Mutational analysis of a minibinder against pyrethroid hydrolase

The surface of pyrethroid hydrolase covered by the binder comprised an exposed strand edge, its flanking loops and parts of two helices, where hydrophobic side chains lay among acidic ones. The starting 81-residue minibinder paired its fifth strand with that edge and made further contacts from its first helix and first two strands. All structures and binding effects described here were computed, not measured.

Target sequence: MNTFLFVHGAFQGGWCWDQITPALQQKGHKVVAIDLPGSGEDVTPPQDVSLKSYVKKVVSTIEKIDQPVILVGHSMSGMVISQAAEEIPEKIKKLVYVCAFVPENGQAVSDIASGGPKATLNEKDQSLTLIKEFIADDMLNESSEEDLRLFKRNIRPQPVQPFEDKVSLTNIRFGHVPSVYIETTKDRSIPIDLQRQMYATRSFERIYTLDADHFPFYSRKKEFVECLVDIAQPQ

Starting binder: RRVLWSLLRIFYTEDGDDSVDVVAARDDDEITISVDGVDVASLSADASIRSAKAAARAVAEARGYYAKDVISVFVFGPIDR

Backbone model:
Amino acid sequence: MNTFLFVHGAFQGGWCWDQITPALQQKGHKVVAIDLPGSGEDVTPPQDVSLKSYVKKVVSTIEKIDQPVILVGHSMSGMVISQAAEEIPEKIKKLVYVCAFVPENGQAVSDIASGGPKATLNEKDQSLTLIKEFIADDMLNESSEEDLRLFKRNIRPQPVQPFEDKVSLTNIRFGHVPSVYIETTKDRSIPIDLQRQMYATRSFERIYTLDADHFPFYSRKKEFVECLVDIAQPQ
Amino acid sequence: RRVLWSLLRIFYTEDGDDSVDVVAARDDDEITISVDGVDVASLSADASIRSAKAAARAVAEARGYYAKDVISVFVFGPIDR
């Protein structure tokens, strides 16, 4: 039995994991899916959100859990889980990067990203709103119409500041946490070539390959759950 | 040059009769500010998106585009309209 802690990507919330949660629970695992500040049902104003506040939410959640967690980060939250591993490595059994950024020390998303969805910038609160007409092509290009409708109904504006905040990582803390990567070959938000460039910078225990868009937990649900079940097995 | 992110801002004259496209585009070396496709300024590659937003407005205002309402579009990567 393991505890999975799921950390959603940009524009999303804890709701994005709902479809795969029952399958993990049926295998006897505990599942915790958080809302980052300003996302899902969290009420923090976008202008008060930062990478630091994201990491604080993750670390405080881990501290309430009795056992080390398998920490899963999607997309943007590769930054969040990396920084959390620097701050509390002893409480993290394994990092799982789901088509996520893998930063080097001192990088922000804005230093790495070279693809992604189109959004409008809200002038008052420094948040981005996805342009709904492009979501299917930019992000959910292999997902069903039902999942696309669910996604469009539940997304919220994304605060800008976390994309500009830099991680501070060391080999002796972050670098010692075992890590795996789940890559997505049809991803139009973080192209597969960029994913491969990023994860080549570190030693990953394993690379899992899914023929999926940016949302393998929608477009390849069964295969994605199989990856997580395999990741949870004793070595 | 590989563009990492782009910010397009469309500024209007106060009466709304005319507009200008200002693009801030970040590559590895710098953020280039262009007006209707013509490069007019640059910022450090490490400058914030907020600084790029402000620089785009300053450039537009210097050219007579003072309307408060603007259209702003952001993308990771190059921008095509």

Each step mutated the parent, meaning the best design up to that point. Residues belong to the binder unless assigned to the target.

1. R50→M was predicted to strengthen binding greatly, and the variant became the parent. In the first helix, arginine had only grazed target Q126, whereas methionine packed against both Q126 and L121 of the target. A flexible nonpolar chain probably suited the exposed leucine better than a charged one. Elsewhere, F76 gained contact with target S110, and R2 released target S114.

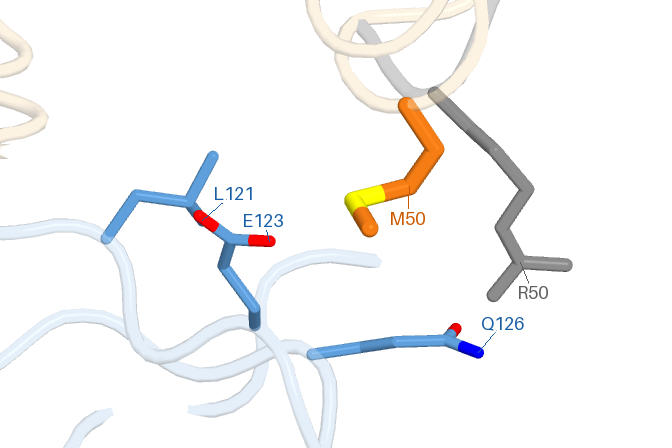
R50→M beside target L121, E123 and Q126, with the old side chain in gray, the new one in orange and target residues in blue. Here and below, any dashes link polar atoms that lie close in one sampled model; the text follows the consensus of the predictions, so the two can differ.

2. V20→I + I71→R was computed to be favorable, and both mutations were carried forward. Neither position, in the second and fifth strands respectively, made lasting contact with the target before or after. V70 came to rest against target E123, but the contacts offered no clear explanation for the gain.

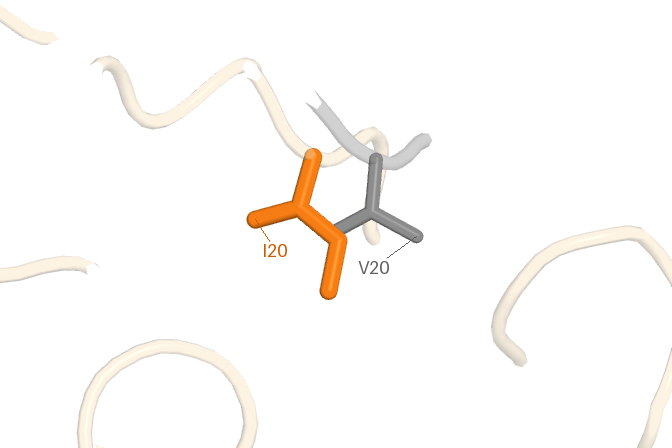
V20→I, with no target residue near enough to be shown.

3. R9→N + S48→H gave what was expected to be a weaker binder, and the parent was retained. The loop histidine formed a hydrogen bond to target E164, which serine had scarcely reached, but the first strand lost its salt bridge from R9 to target E123. K53 and V70 also lost contacts. These losses may have outweighed the gains, which included a salt bridge from D46 to target K166.

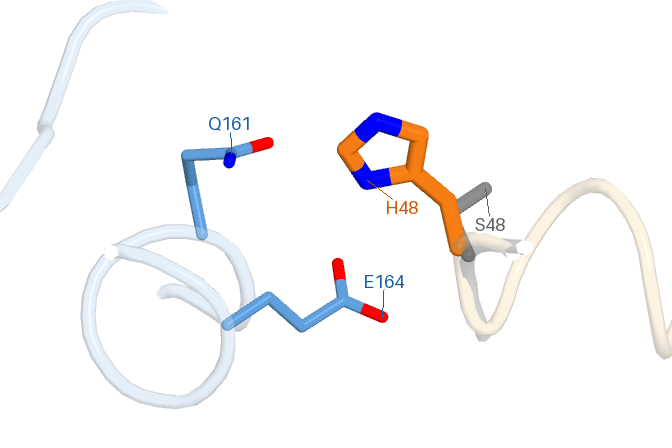
S48→H beside target Q161 and E164.

4. W5→F + S72→G was computed to be highly unfavorable, and no reliable binding mode emerged. In the parent, W5 had lightly brushed target S110, while S72 paired backbones with target L121 and hydrogen-bonded to target E123. Glycine may have loosened the pairing strand, although the two mutations' effects could not be separated.

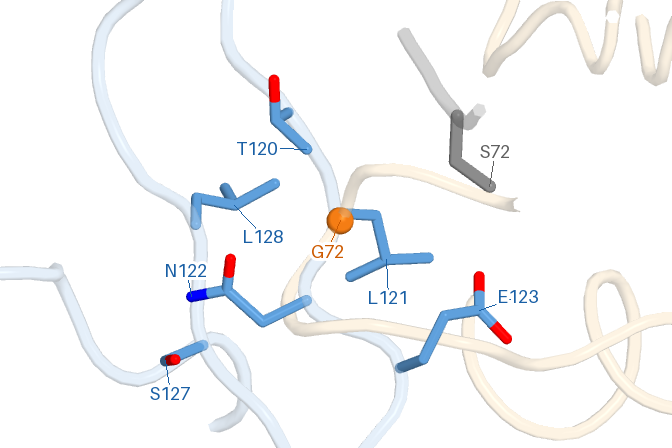
S72→G superimposed on the parent's pose, near target T120, L121, E123 and L128.

5. W5→I alone was predicted to weaken binding severely, again leaving the binder's placement uncertain. The marginal contact of tryptophan with target S110 did not account for this. Its large ring may instead have supported the binder's own sheet.

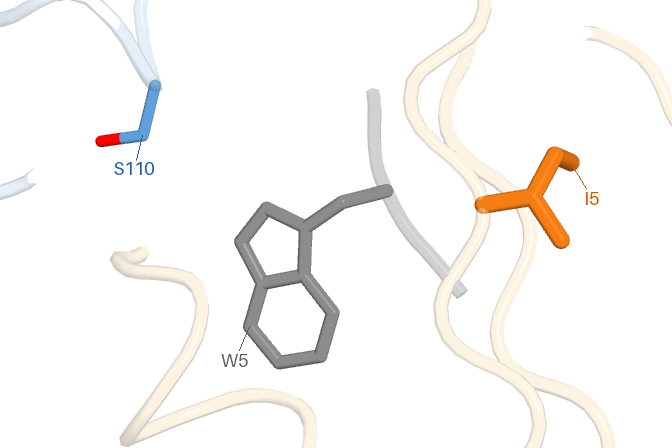
W5→I beside target S110.

6. With S72→D, the design was expected to be a much weaker binder. Aspartate lost the backbone pairing with target L121 and the hydrogen bond to target E123, and merely skimmed the strand edge. Its poor strand propensity and a negative charge near that glutamate were plausible causes.

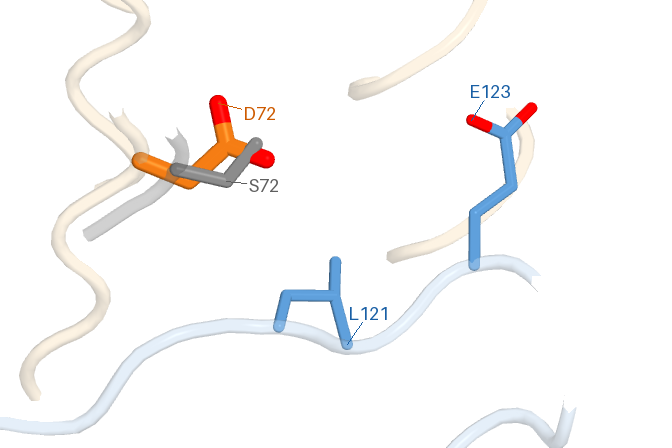
S72→D beside target L121 and E123.

7. A47→S left predicted binding essentially unchanged and was not adopted. Both residues at this loop position made only glancing contact with target E164, so the added hydroxyl apparently found no partner on the target.

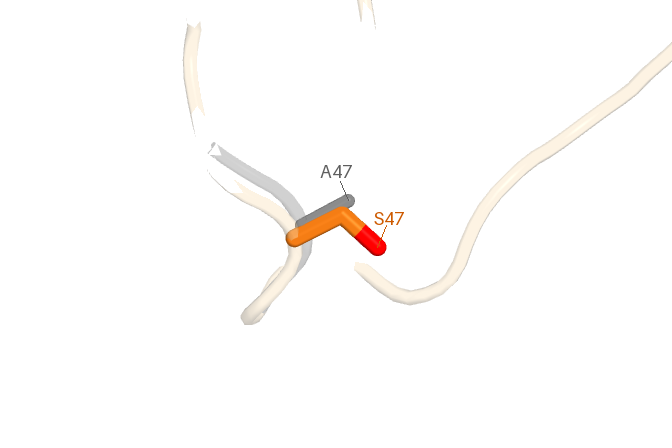
A47→S, with no target residue close enough to appear.

8. R26→Y was computed to be unfavorable. From the second strand, arginine had formed a salt bridge with target D111 and a hydrogen bond to the backbone of target S110. Tyrosine kept neither, suggesting that this acidic site suited a long, positively charged donor better than a neutral ring.

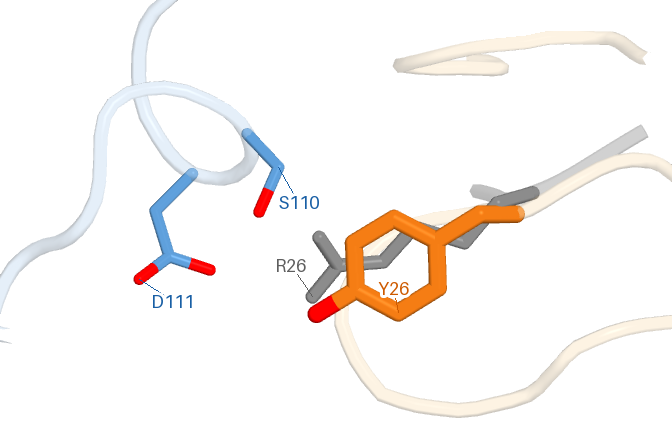
R26→Y beside target S110 and D111.

9. V73→A + F76→Y was predicted to weaken binding sharply, and the complex could not be modelled with confidence. In the parent's fifth strand, V73 had rested on target I131, and F76 had nestled among target V109, S110, A113 and F163. Reduced packing from alanine, a hydroxyl in a largely nonpolar pocket, or both could have been responsible.

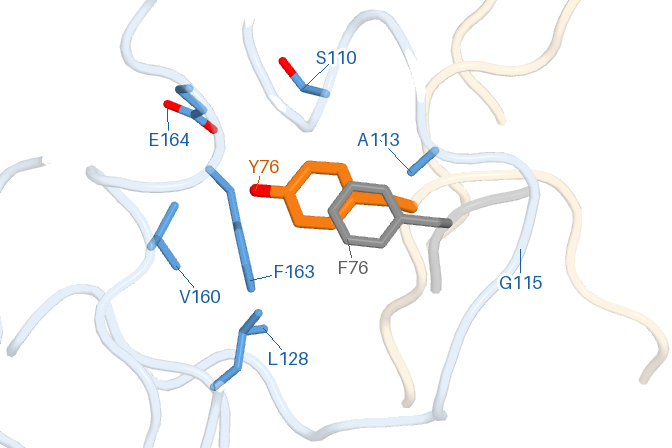
F76→Y among target residues including S110, A113, V160 and F163.

10. R9→M + F76→L yielded a design expected to be a far weaker binder. Methionine could not maintain the salt bridge to target E123. Leucine added backbone hydrogen bonds to target S114 and G116 but, of the ring's packing partners, kept only target V109. The extra bonds apparently could not offset the combined loss of charge pairing and pocket filling.

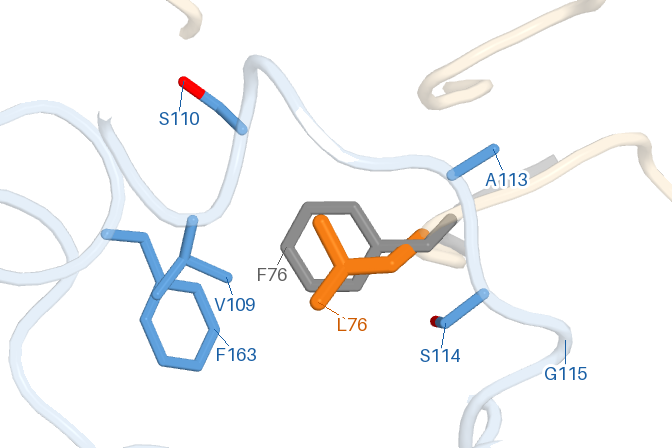
F76→L near target V109, S110, A113, S114, G115 and F163.

11. K53→W + F74→M was predicted to weaken binding. Tryptophan, like the helical lysine before it, lay against target L121 and E123. Methionine preserved the backbone bond to target A119 and the contact with target L128. Such similar contacts left the cause unclear, though added bulk at position 53 or loss of the flat ring at 74 may have impaired the fit.

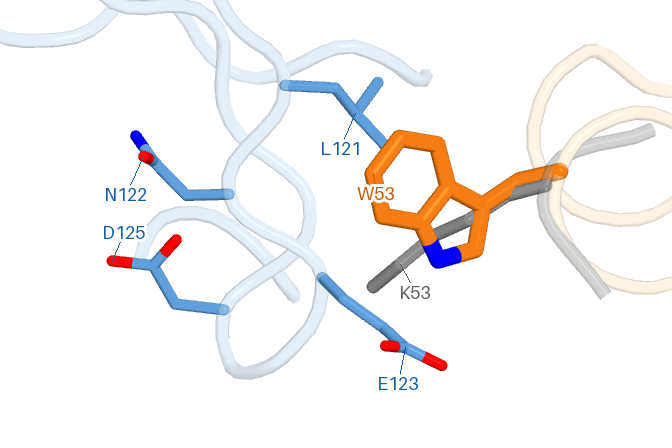
K53→W beside target L121, N122, E123 and D125.

12. M50→G + F74→I was computed to be strongly unfavorable, with no dependable bound arrangement. Glycine removed the side chain that had met target Q126 and may have destabilized the helix. Isoleucine put a branched chain in place of the ring that had covered target L128. Either change could have disrupted the interface.

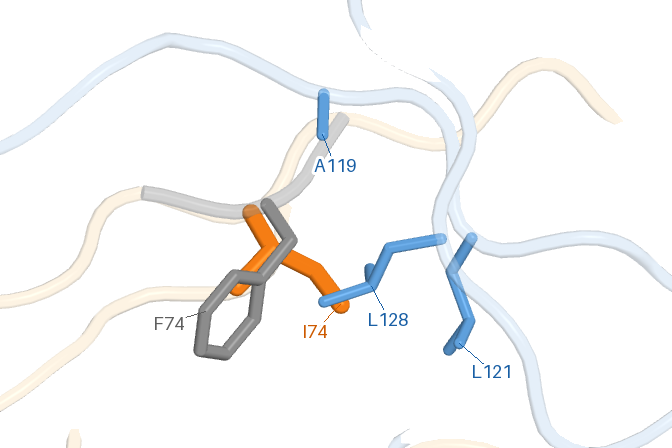
F74→I overlaid on the parent's pose, near target A119, L121 and L128.

13. With L4→F + K53→A, the design was expected to be a stronger binder, and it became the parent. In the first strand, phenylalanine packed against target D111, which leucine had hardly reached. Alanine largely withdrew from target L121 and E123, while M50 gained contact with that glutamate. S72 exchanged its backbone pairing for another hydrogen bond to the backbone of target L121 and lost its bond to target E123. The lysine thus appeared dispensable here, but neither mutation could be credited alone.

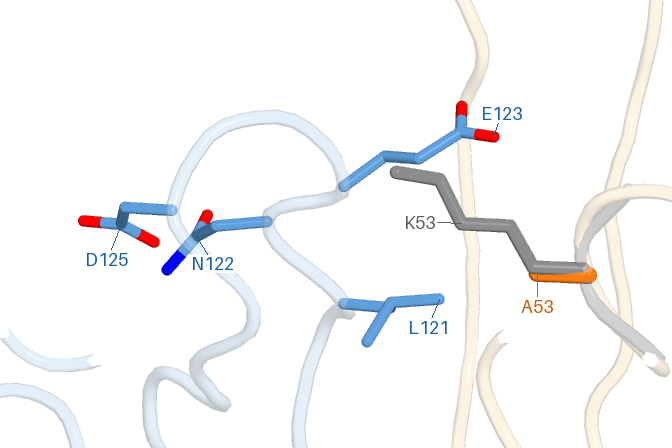
K53→A beside target L121, N122, E123 and D125.

14. E30→A + V73→T was computed to be roughly neutral, so the parent was kept. Loop position 30 had no persistent target contact in either form. Threonine loosened the packing that valine had made with target K118 and I131, but its similar branched shape may have preserved the strand.

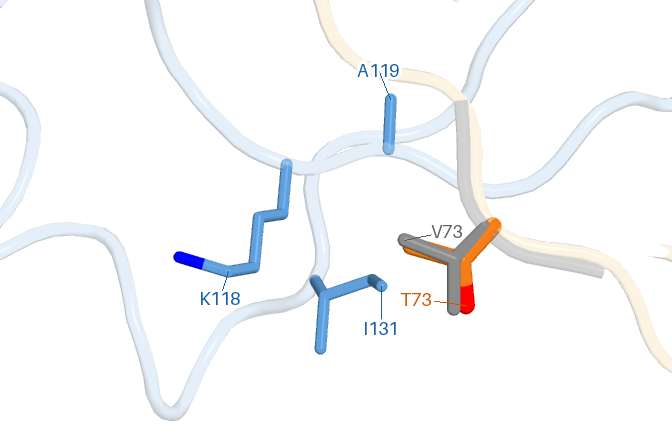
V73→T beside target K118, A119 and I131.

15. F76→V was predicted to weaken binding greatly. Valine touched target A113, S114 and G115, but lost the packing with target V109, S110 and F163 and the backbone bond to target G115. This single mutation isolated the importance of position 76, where valine was probably too short to fill the pocket.

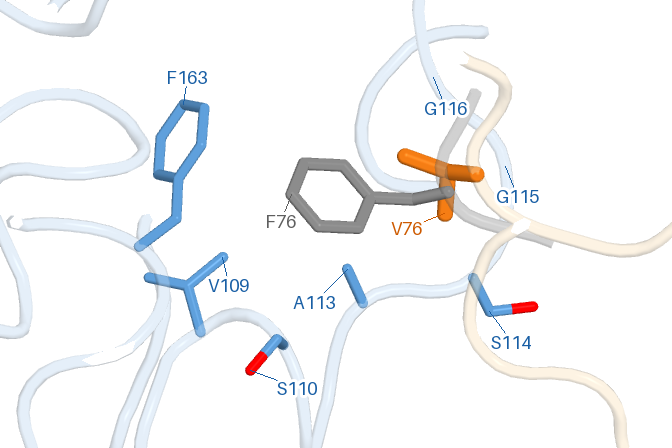
F76→V among target residues including V109, A113, G115 and F163.

16. F4→I + F74→H was computed to be very unfavorable. Isoleucine contacted target S110 instead of D111, while histidine retained the contacts with target A119 and L128. S72 also lost its hydrogen bond to target L121. A polar ring may have been a poor partner for target L128, although the change at position 4 could also have contributed.

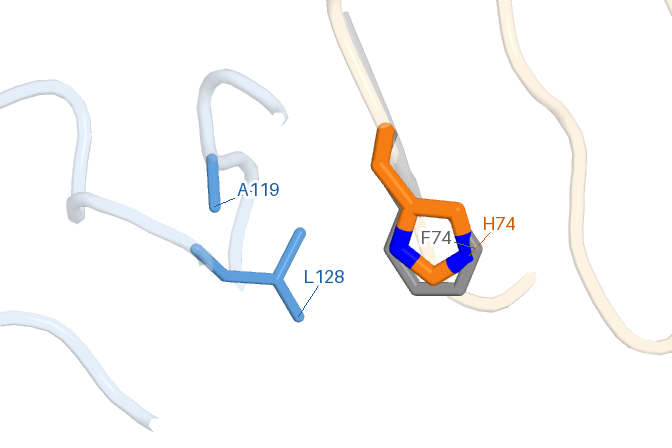
F74→H beside target A119 and L128.

The best design overall arose in step 13 and carried L4→F + V20→I + R50→M + K53→A + I71→R. Its interface was modelled with confidence, and it was expected to be a much stronger binder than the starting design.

Final binder: RRVFWSLLRIFYTEDGDDSIDVVAARDDDEITISVDGVDVASLSADASIMSAAAAARAVAEARGYYAKDVRSVFVFGPIDR

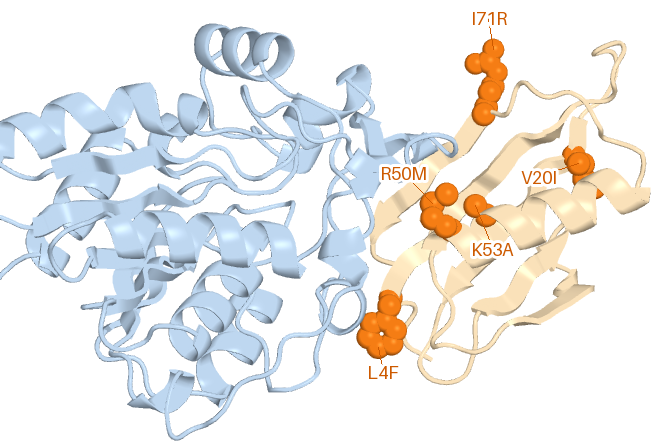
The final complex, with the target in pale blue, the binder in pale orange and side chains that differ from the start as orange spheres.

Overall, the predictions favored a binder strand hydrogen-bonded to target G115, A119 and L121, with serine at position 72, F74 over target L128, and F76 in the pocket lined by target V109, A113 and F163. Nonpolar side chains surrounded this core: M50 near target L121, I49 on target V160 and F4 against target D111. Arginines paired with the acidic residues, R26 with target D111, and R9 and R57 with target E123. Single mutations supported M50, F76, S72, R26 and, despite its scant contact, W5, whereas the evidence for F4, R9 and F74 came only from paired changes. The predictions argued against shrinking the ring at 76, replacing W5 with a branched chain, placing an acid at 72 or arginine at 50, and removing the charge at 26.